# A helical minibinder against an HxlR-type helix-turn-helix protein

A methionine projects from a helix of the target, an HTH HxlR-type domain-containing protein from Mycolicibacterium madagascariense, and two helices of a 92-residue minibinder close around it. All structures and outcomes described here are model predictions, and none comes from experiment.

Target sequence: MEVALELIGTRSAMTLLREAFLGARRFDDLVARAGLSSMTASVRLKEFVAAGLMYKRPYQASYGTRCEYVLTDLGHACQPVVRALMQFGMEVEHSERVALDRSADAAS

Starting binder: DKEILRSLDNSLKRFEIELEDYLIKKDDVDEEKIEEVIDDFIDDMKDIYSDKAGDNKKLLKKIKKLLKKYEKRHKKVLKRVLKEKKKKKGHH

Computed backbone of the complex, before any changes:
């Protein structure tokens, strides 16, 4: 658990992983979709590559090779964690909505 | 050409500001690790903007010059901020 928290236990790390699971692969796409500063994204991506969660893969373009960030098998193992966090967030939002509806019912 | 170079310049300037802010806020900074982060960012910018330039040799040369300029600037920011932090820790 300590190792997992050190790698993915921040908002920025989980947000980048979410966007990677949703198909973002290029640095500029990951930064834009995650809504992170380039500095924060650069730090997290370097940590992911160093830990074996991602690797930079050459991508053949019309005029040369480009790089993209690809999830490894270990990186994909994070997907249940990301999904559980998203589901819990939806549960919290639902609970807040129910509380609002109870307040509205009591006022009527 | 001008729009591509302006976009790159803006990204490099923004990263410089973000880098300084990151360094100021962090208590412990591994200089070698951050130097590698800078190298990785410059490499990512090279990849993105070389793709935008295509086979435009003139633009590619200008992109390389701009990247080299800011690599030096970013590494200067790293050294300056870390030196300032060492002064504060050594003052007792």
């Amino acid at each position: 658990m300590e190792v997992a928290l050190e790698l993915i236990g921040t908002r920025s790390a989980m947000t980048l992983l979410r966007e990677a699971f949703l198909g973002a692969r290029r640095f500029d796409d990951l930064v834009a979709r995650a809504g992170l500063s380039s500095m924060t994204a650069s730090v997290r991506l370097k940590e992911f590559v160093a830990a074996g969660l991602m690797y930079k893969r050459p991508y053949q373009a019309s005029y040369g090779t480009r790089c993209e960030y690809v999830l490894t098998d270990l990186g994909h193992a994070c997907q249940p964690v990301v999904r559980a966090l998203m589901q819990f967030g939806m549960e919290v939002e639902h609970s807040e909505r129910v509380a609002l509806d109870r307040s509205a019912d009591a006022a009527s | 050409d001008k729009e591509i170079l302006r976009s790159l310049d803006n990204s490099l300037k923004r990263f410089e500001i973000e880098l300084e802010d990151y360094l100021i806020k962090k208590d412990d900074v591994d200089e070698e690790k951050i130097e590698e982060v800078i190298d990785d960012f410059i490499d990512d910018m090279k990849d993105i903007y070389s793709d935008k330039a295509g086979d435009n040799k003139k633009l590619l040369k200008k992109i390389k010059k701009l990247l080299k300029k800011y690599e030096k600037r970013h590494k200067k920011v790293l050294k300056r901020v870390l030196k300032e932090k060492k002064k504060k820790k050594g003052h007792h």

That methionine, Met39, shares its helix with Ser38, Ser42, Val43, Lys46 and Glu47. The site continues across the target's Phe27 and Tyr69 to Arg26 and Arg66. Each variant is built on the parent, the best design so far. Replaced residues always belong to the binder, and the partners they touch belong to the target.

## The patch around Phe27 and Tyr69

The first replacement is Asp44 to Asn, in the binder's second helix. The aspartate rests on Phe27 and Tyr69, hydrogen-bonds to Tyr69 and forms a salt bridge with Lys56. The prediction places this variant above the parent. Asparagine gives up the salt bridge but keeps the hydrogen bond and the Phe27 contact, and a neutral amide is probably cheaper to bury beside aromatic rings. Asn44 is carried forward.

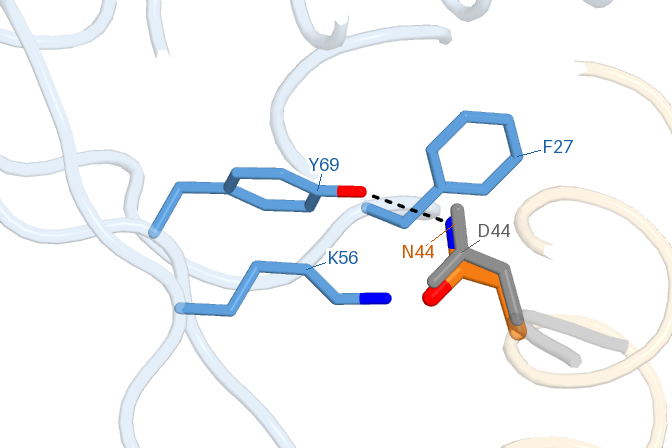
Asp44 to Asn, with the old side chain gray, the new one orange and the target's Phe27, Lys56 and Tyr69 blue. Dashes in these pictures mark polar contacts in a single prediction; a bond that most other predictions lack is treated as absent in the text.

Next come Leu19 to Ile, Asp40 to Thr and Asn44 to Ser together. Leu19 lies against Met39, Asp40 pairs with Lys46 and Lys56, and Asn44 bonds to Tyr69. Predicted binding is much lower. Ile19 only grazes Met39, Thr40 makes no salt bridges, and Ser44 loses the hydrogen bond. Any of these losses could contribute.

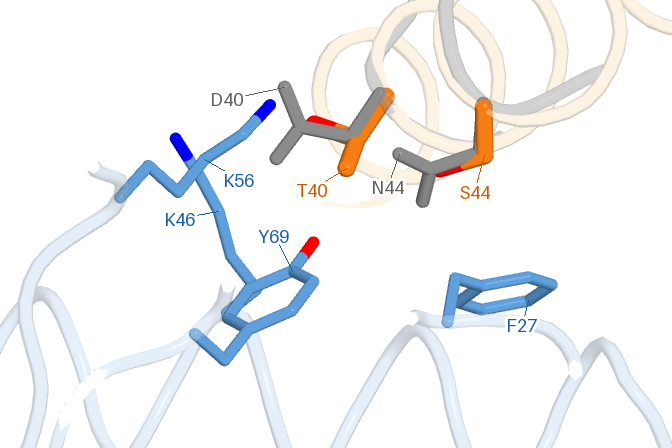
Asn44 to Ser and Asp40 to Thr, near the target's Phe27, Lys46, Lys56 and Tyr69.

## The first helix against Ser38 and Met39

Glu18 to Lys reverses the charge of a residue that touches Ser37 and Met39 and hydrogen-bonds to the backbone of Ser38 and Met39. The computed interface is about as good as the parent's, which is retained. Lysine loses the hydrogen bonds but keeps the packing, suggesting that those bonds add little net stability.

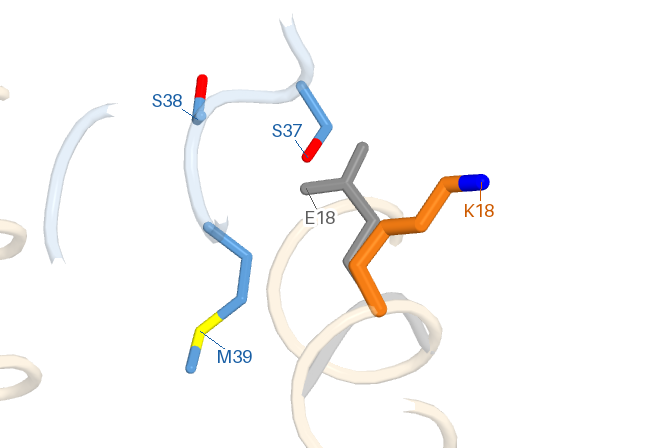
Glu18 to Lys, beside the target's Ser37, Ser38 and Met39.

Phe15 to Ile exchanges the ring that covers Ser38 and Met39 for a branched chain. A great deal of predicted affinity is lost, and the binder cannot be placed with confidence. Hydrophobicity alone seems insufficient here, and the ring's reach and flat face may be what fit.

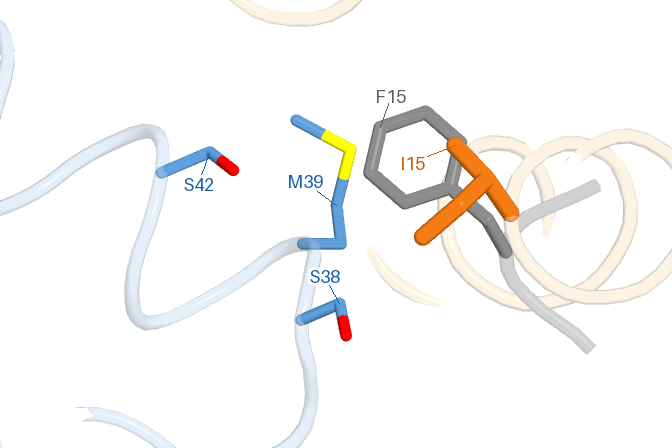
Phe15 to Ile, with the target's Ser38, Met39 and Ser42.

## The aromatic patch and its flanks

Asn44 to Leu puts a hydrocarbon of similar shape in place of the amide that touches Phe27 and bonds to Tyr69. Modelled recognition is far poorer. Leucine still meets Phe27 but cannot make the hydrogen bond, and the binder's Val37 loses contact with Ser42. This single replacement suggests that the position needs a polar group able to reach Tyr69.

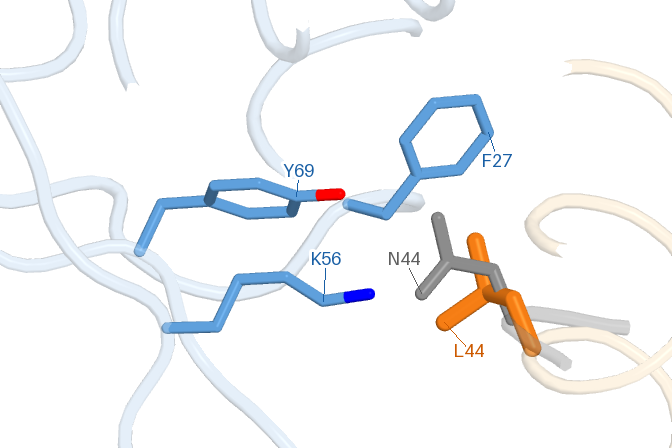
Asn44 to Leu, among the target's Phe27, Lys56 and Tyr69.

Another variant combines Leu19 to Tyr, Asn44 to Met and Gly54 to Ala. The original residues meet Met39, the aromatic patch and, faintly, Tyr63, respectively. It is predicted to fall far below the parent, with no reliable binding arrangement. Methionine, like leucine, lacks the amide, though a bulky Tyr19 could also crowd Met39.

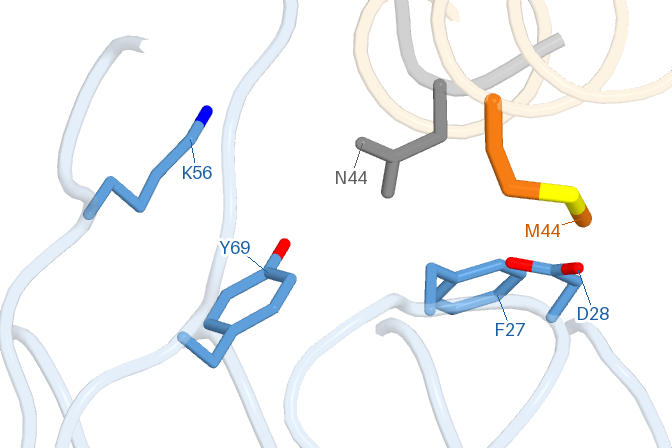
Asn44 to Met, with the target's Phe27, Asp28, Lys56 and Tyr69.

Tyr22 to Leu, Met45 to Glu and Asp47 to Glu span the interface. Tyr22 covers Met39 and Val43, Met45 touches Phe27, and Asp47 rests on Arg66 while bonding to the Cys67 backbone. Expected binding is much weaker, and the model settles on no dependable complex. Burying a glutamate against Phe27 is a plausible cost, but it cannot be separated from the other changes.

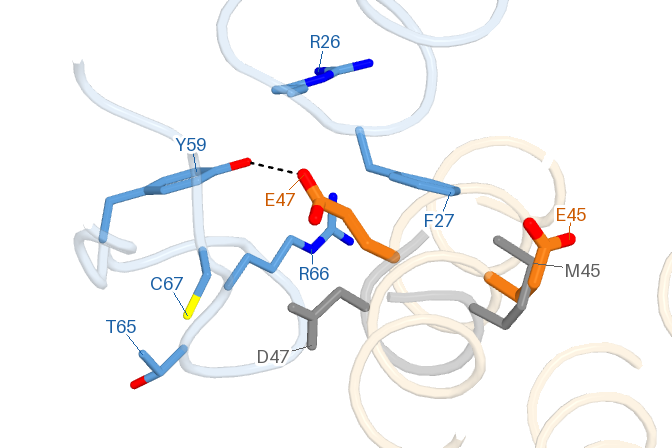
Asp47 to Glu and Met45 to Glu, near the target's Arg26, Phe27, Arg66 and Cys67.

## The second helix along Lys46

Glu36 to Tyr, Val37 to Thr and Asp51 to Ser are made together. Glu36 pairs with Lys46 and Asp51 with Arg66, while Val37 nestles among Met39, Ser42, Val43 and Lys46. The modelled interface is worse than the parent's. Both salt bridges disappear, and Thr37 no longer touches Lys46. Lost charge pairing and a hydroxyl in a largely nonpolar niche may share the blame.

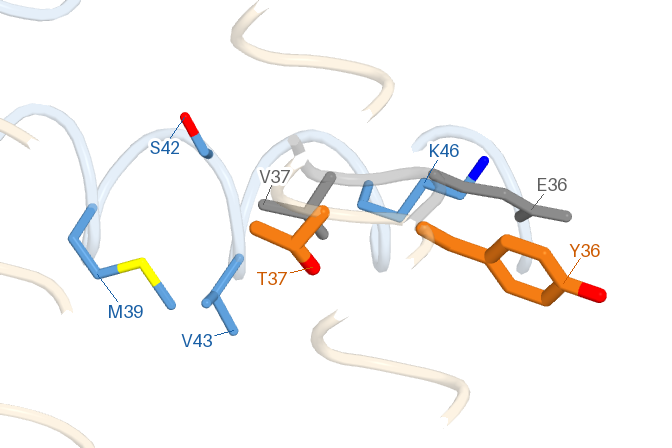
Val37 to Thr and Glu36 to Tyr, facing the target's Met39, Ser42, Val43 and Lys46.

The next variant carries Asp40 to Leu, Asp55 to Pro and Glu71 to Arg. Asp40 bridges Lys46 and Lys56, Asp55 touches Tyr63 from a loop, and Glu71, in the third helix, has no steady partner. Predicted affinity is gained. Leu40 trades the salt bridges for packing against Ser42 and Lys46, Pro55 keeps the Tyr63 contact, and Arg71 remains unengaged. Covering the lysine's hydrocarbon stem may pay better than pairing with its solvated charge, although leucine is not tested alone. All three are carried forward.

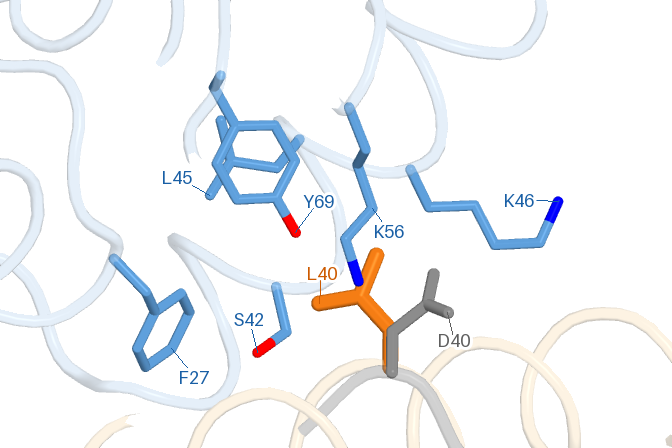
Asp40 to Leu, surrounded by the target's Phe27, Ser42, Lys46 and Lys56.

Glu36 to Asp shortens the acid paired with Lys46, and comes with Asn56 to Asp and His92 to Asn, at positions without steady target contact. Predicted recognition is essentially unchanged, and the parent stays. Asp36 touches Lys46 without a salt bridge, while the binder's Lys33 gains one with Glu47. These exposed pairs may be worth little, or may offset each other.

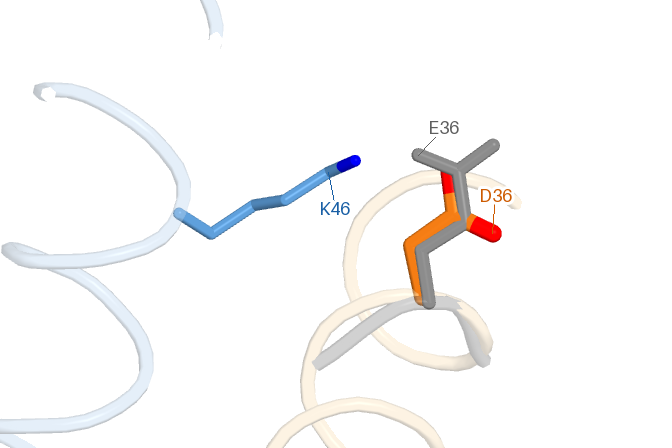
Glu36 to Asp, next to the target's Lys46.

## The rings beside Ser38

Phe15 to Trp enlarges the ring over Ser38 and Met39. The computation puts this variant below the parent. Tryptophan keeps both contacts and adds a hydrogen bond to the Ser38 backbone, but the binder's Glu18, Val37 and Phe41 lose contact with Ser37, Met39 and Ser38, respectively. The larger ring seems to prop its neighbours away. With the isoleucine result, this suggests a space suited to phenylalanine.

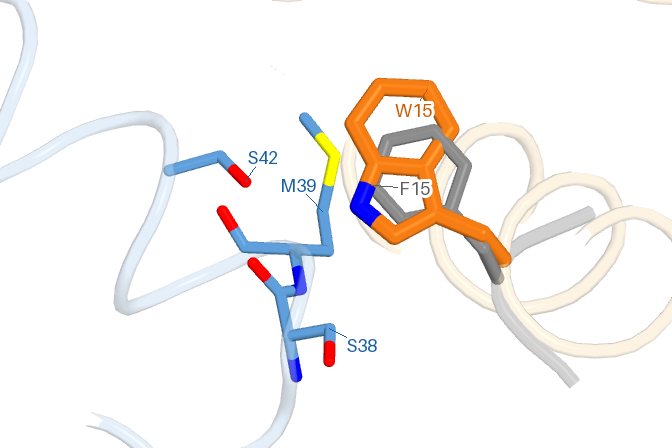
Phe15 to Trp, against the target's Ser38, Met39 and Ser42.

Phe41 to His alters the ring that spans Phe27 and Ser38. Computed binding is far lower. Histidine reaches only Phe27, and the binder's Leu40 shifts from Ser42 to Lys56. The smaller, more polar ring probably fills this junction poorly and costs more to remove from water.

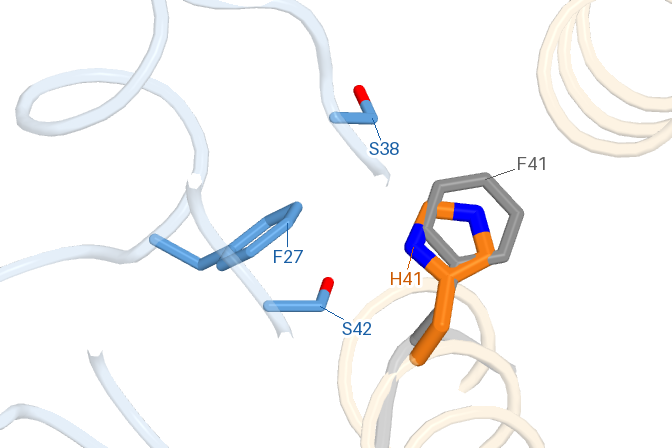
Phe41 to His, with the target's Phe27, Ser38 and Ser42.

## The margins and the Met39 helix

Lys33 to Phe, Ile48 to Val and Ser50 to Ala all lie in the second helix. In the parent, Ile48 touches Asp28 and the other two have no steady partner. The predicted interface is better than the parent's. Phe33 lies across Val43, Lys46 and Glu47, Val48 keeps the Asp28 contact, and Ala50 brushes Arg66. The binder's Asn44 also packs against Tyr69, and its Asp47 pairs with Arg26. The new aromatic cover is an attractive explanation, but no variant isolates it. All three are carried forward.

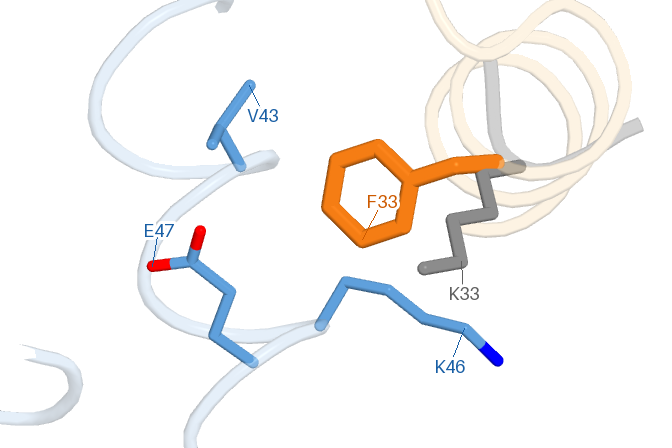
Lys33 to Phe, over the target's Val43, Lys46 and Glu47.

Glu36 to Asn, Val37 to Ser and Asp47 to Glu follow. They affect the Lys46 salt bridge, the niche beside Met39, and an acid that engages Arg26, Arg66 and Cys67. Much of the expected affinity is lost. Ser37 lets go of Met39 and Lys46, and the salt bridges to Lys46 and Arg26 vanish, although Glu47 of the binder still bonds to the Cys67 backbone. Poorer filling of the niche is one likely contributor.

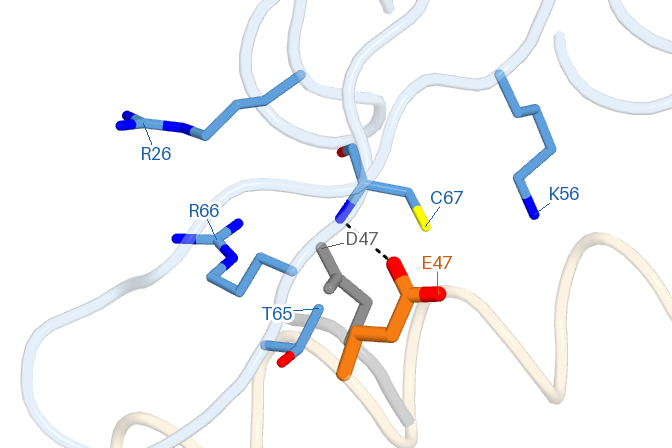
Asp47 to Glu, among the target's Arg26, Lys56, Arg66 and Cys67.

Another variant joins Glu18 to His, Val37 to Trp and Asp51 to Glu. Glu18 bonds to the backbone at Ser38 and Met39, Val37 fills its niche, and Asp51 pairs with Arg26 and Arg66. Predicted recognition is far poorer, with no trustworthy placement of the binder. Tryptophan may be too large for valine's space, though its companions could also matter.

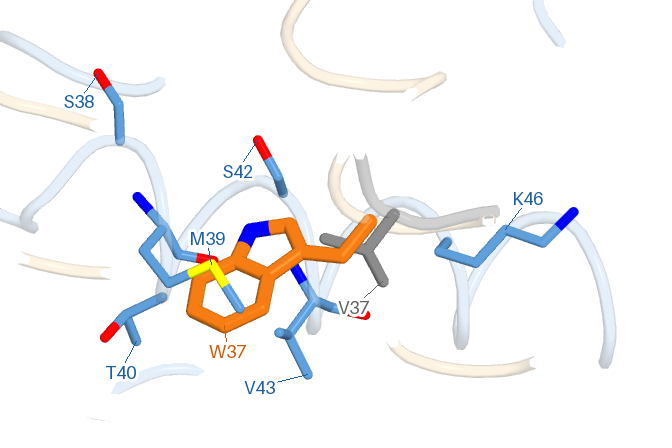
Val37 to Trp, laid onto the parent's pose beside the target's Met39, Ser42, Val43 and Lys46.

Tyr22 to Phe removes the hydroxyl from the ring covering Met39 and Val43. The prediction places it level with the parent, so tyrosine stays. Phenylalanine keeps both contacts, implying that the ring does the work.

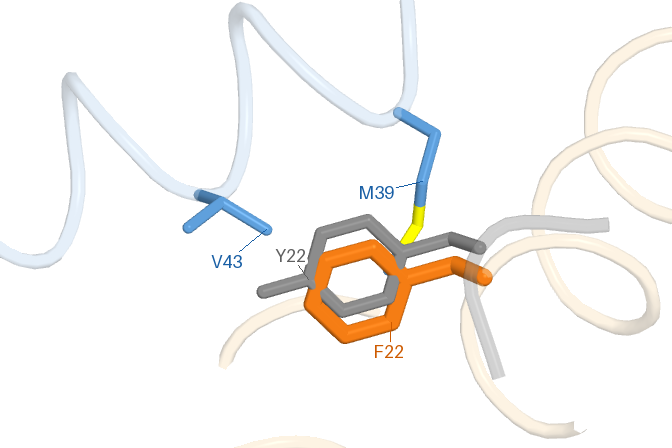
Tyr22 to Phe, against the target's Met39 and Val43.

## The edge at Arg26 and Arg66

Asp47 to Trp, Val48 to Glu and Gly54 to Leu change the acid engaging Arg26, Arg66 and Cys67, the residue touching Asp28, and a glycine grazing Tyr63. Modelled binding is much lower. Trp47 packs against Tyr63, Thr65 and Arg66 but loses the salt bridge and backbone bond, while Leu54 meets Ser62 and Tyr63. Glu48 brings negative charge close to Asp28. The added packing apparently cannot repay the disrupted polar contacts and the repulsion.

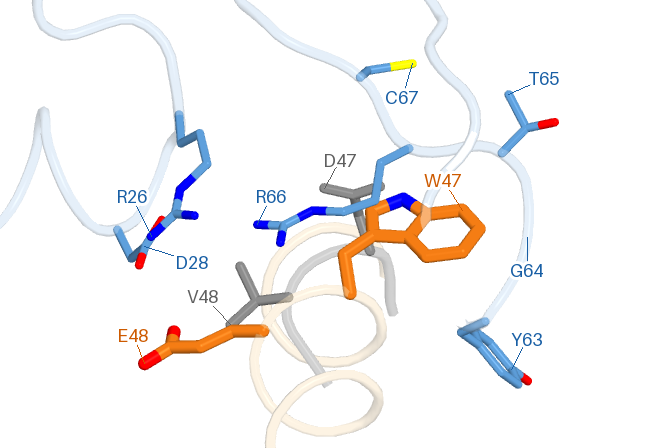
Asp47 to Trp and Val48 to Glu, near the target's Arg26, Asp28, Tyr63, Arg66 and Cys67.

## What the target asks of a binder

The best design carries Phe33, Leu40, Asn44, Val48, Ala50, Pro55 and Arg71. It is predicted to bind far better than the starting design, through a confidently modelled interface.

Final binder: DKEILRSLDNSLKRFEIELEDYLIKKDDVDEEFIEEVIDLFIDNMKDVYADKAGPNKKLLKKIKKLLKKYRKRHKKVLKRVLKEKKKKKGHH

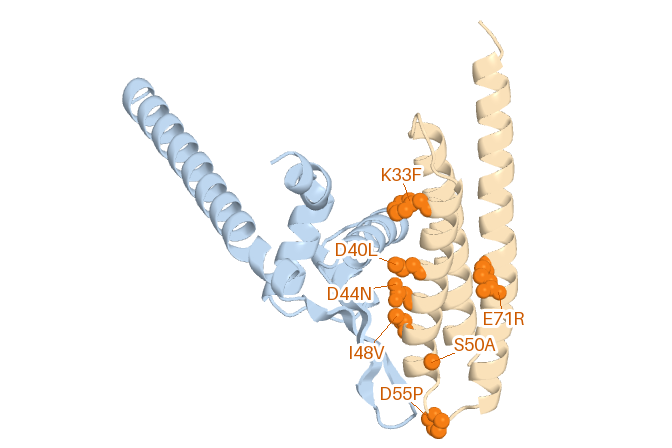
The final complex, with the target pale blue, the binder pale orange and the side chains that differ from the start as orange spheres.

The predictions favor close-fitting nonpolar cover around the target's Met39 and Phe27. Single replacements give the clearest support for phenylalanine at binder positions 15 and 41, either tyrosine or phenylalanine at 22, and a neutral amide at 44 that can bond to Tyr69. Position 18 tolerates either glutamate or lysine.

Combined replacements suggest, less firmly, keeping Leu19, Val37 and Met45, extending the cover toward Lys46 with Phe33 and Leu40, and retaining aspartates at 47 and 51 for the target's arginines. The predictions argue against resizing the ring at 15, a polar ring at 41 and a purely hydrophobic side chain at 44. More tentatively, they disfavor polar or bulky residues at 37 and acids facing Phe27 or Asp28.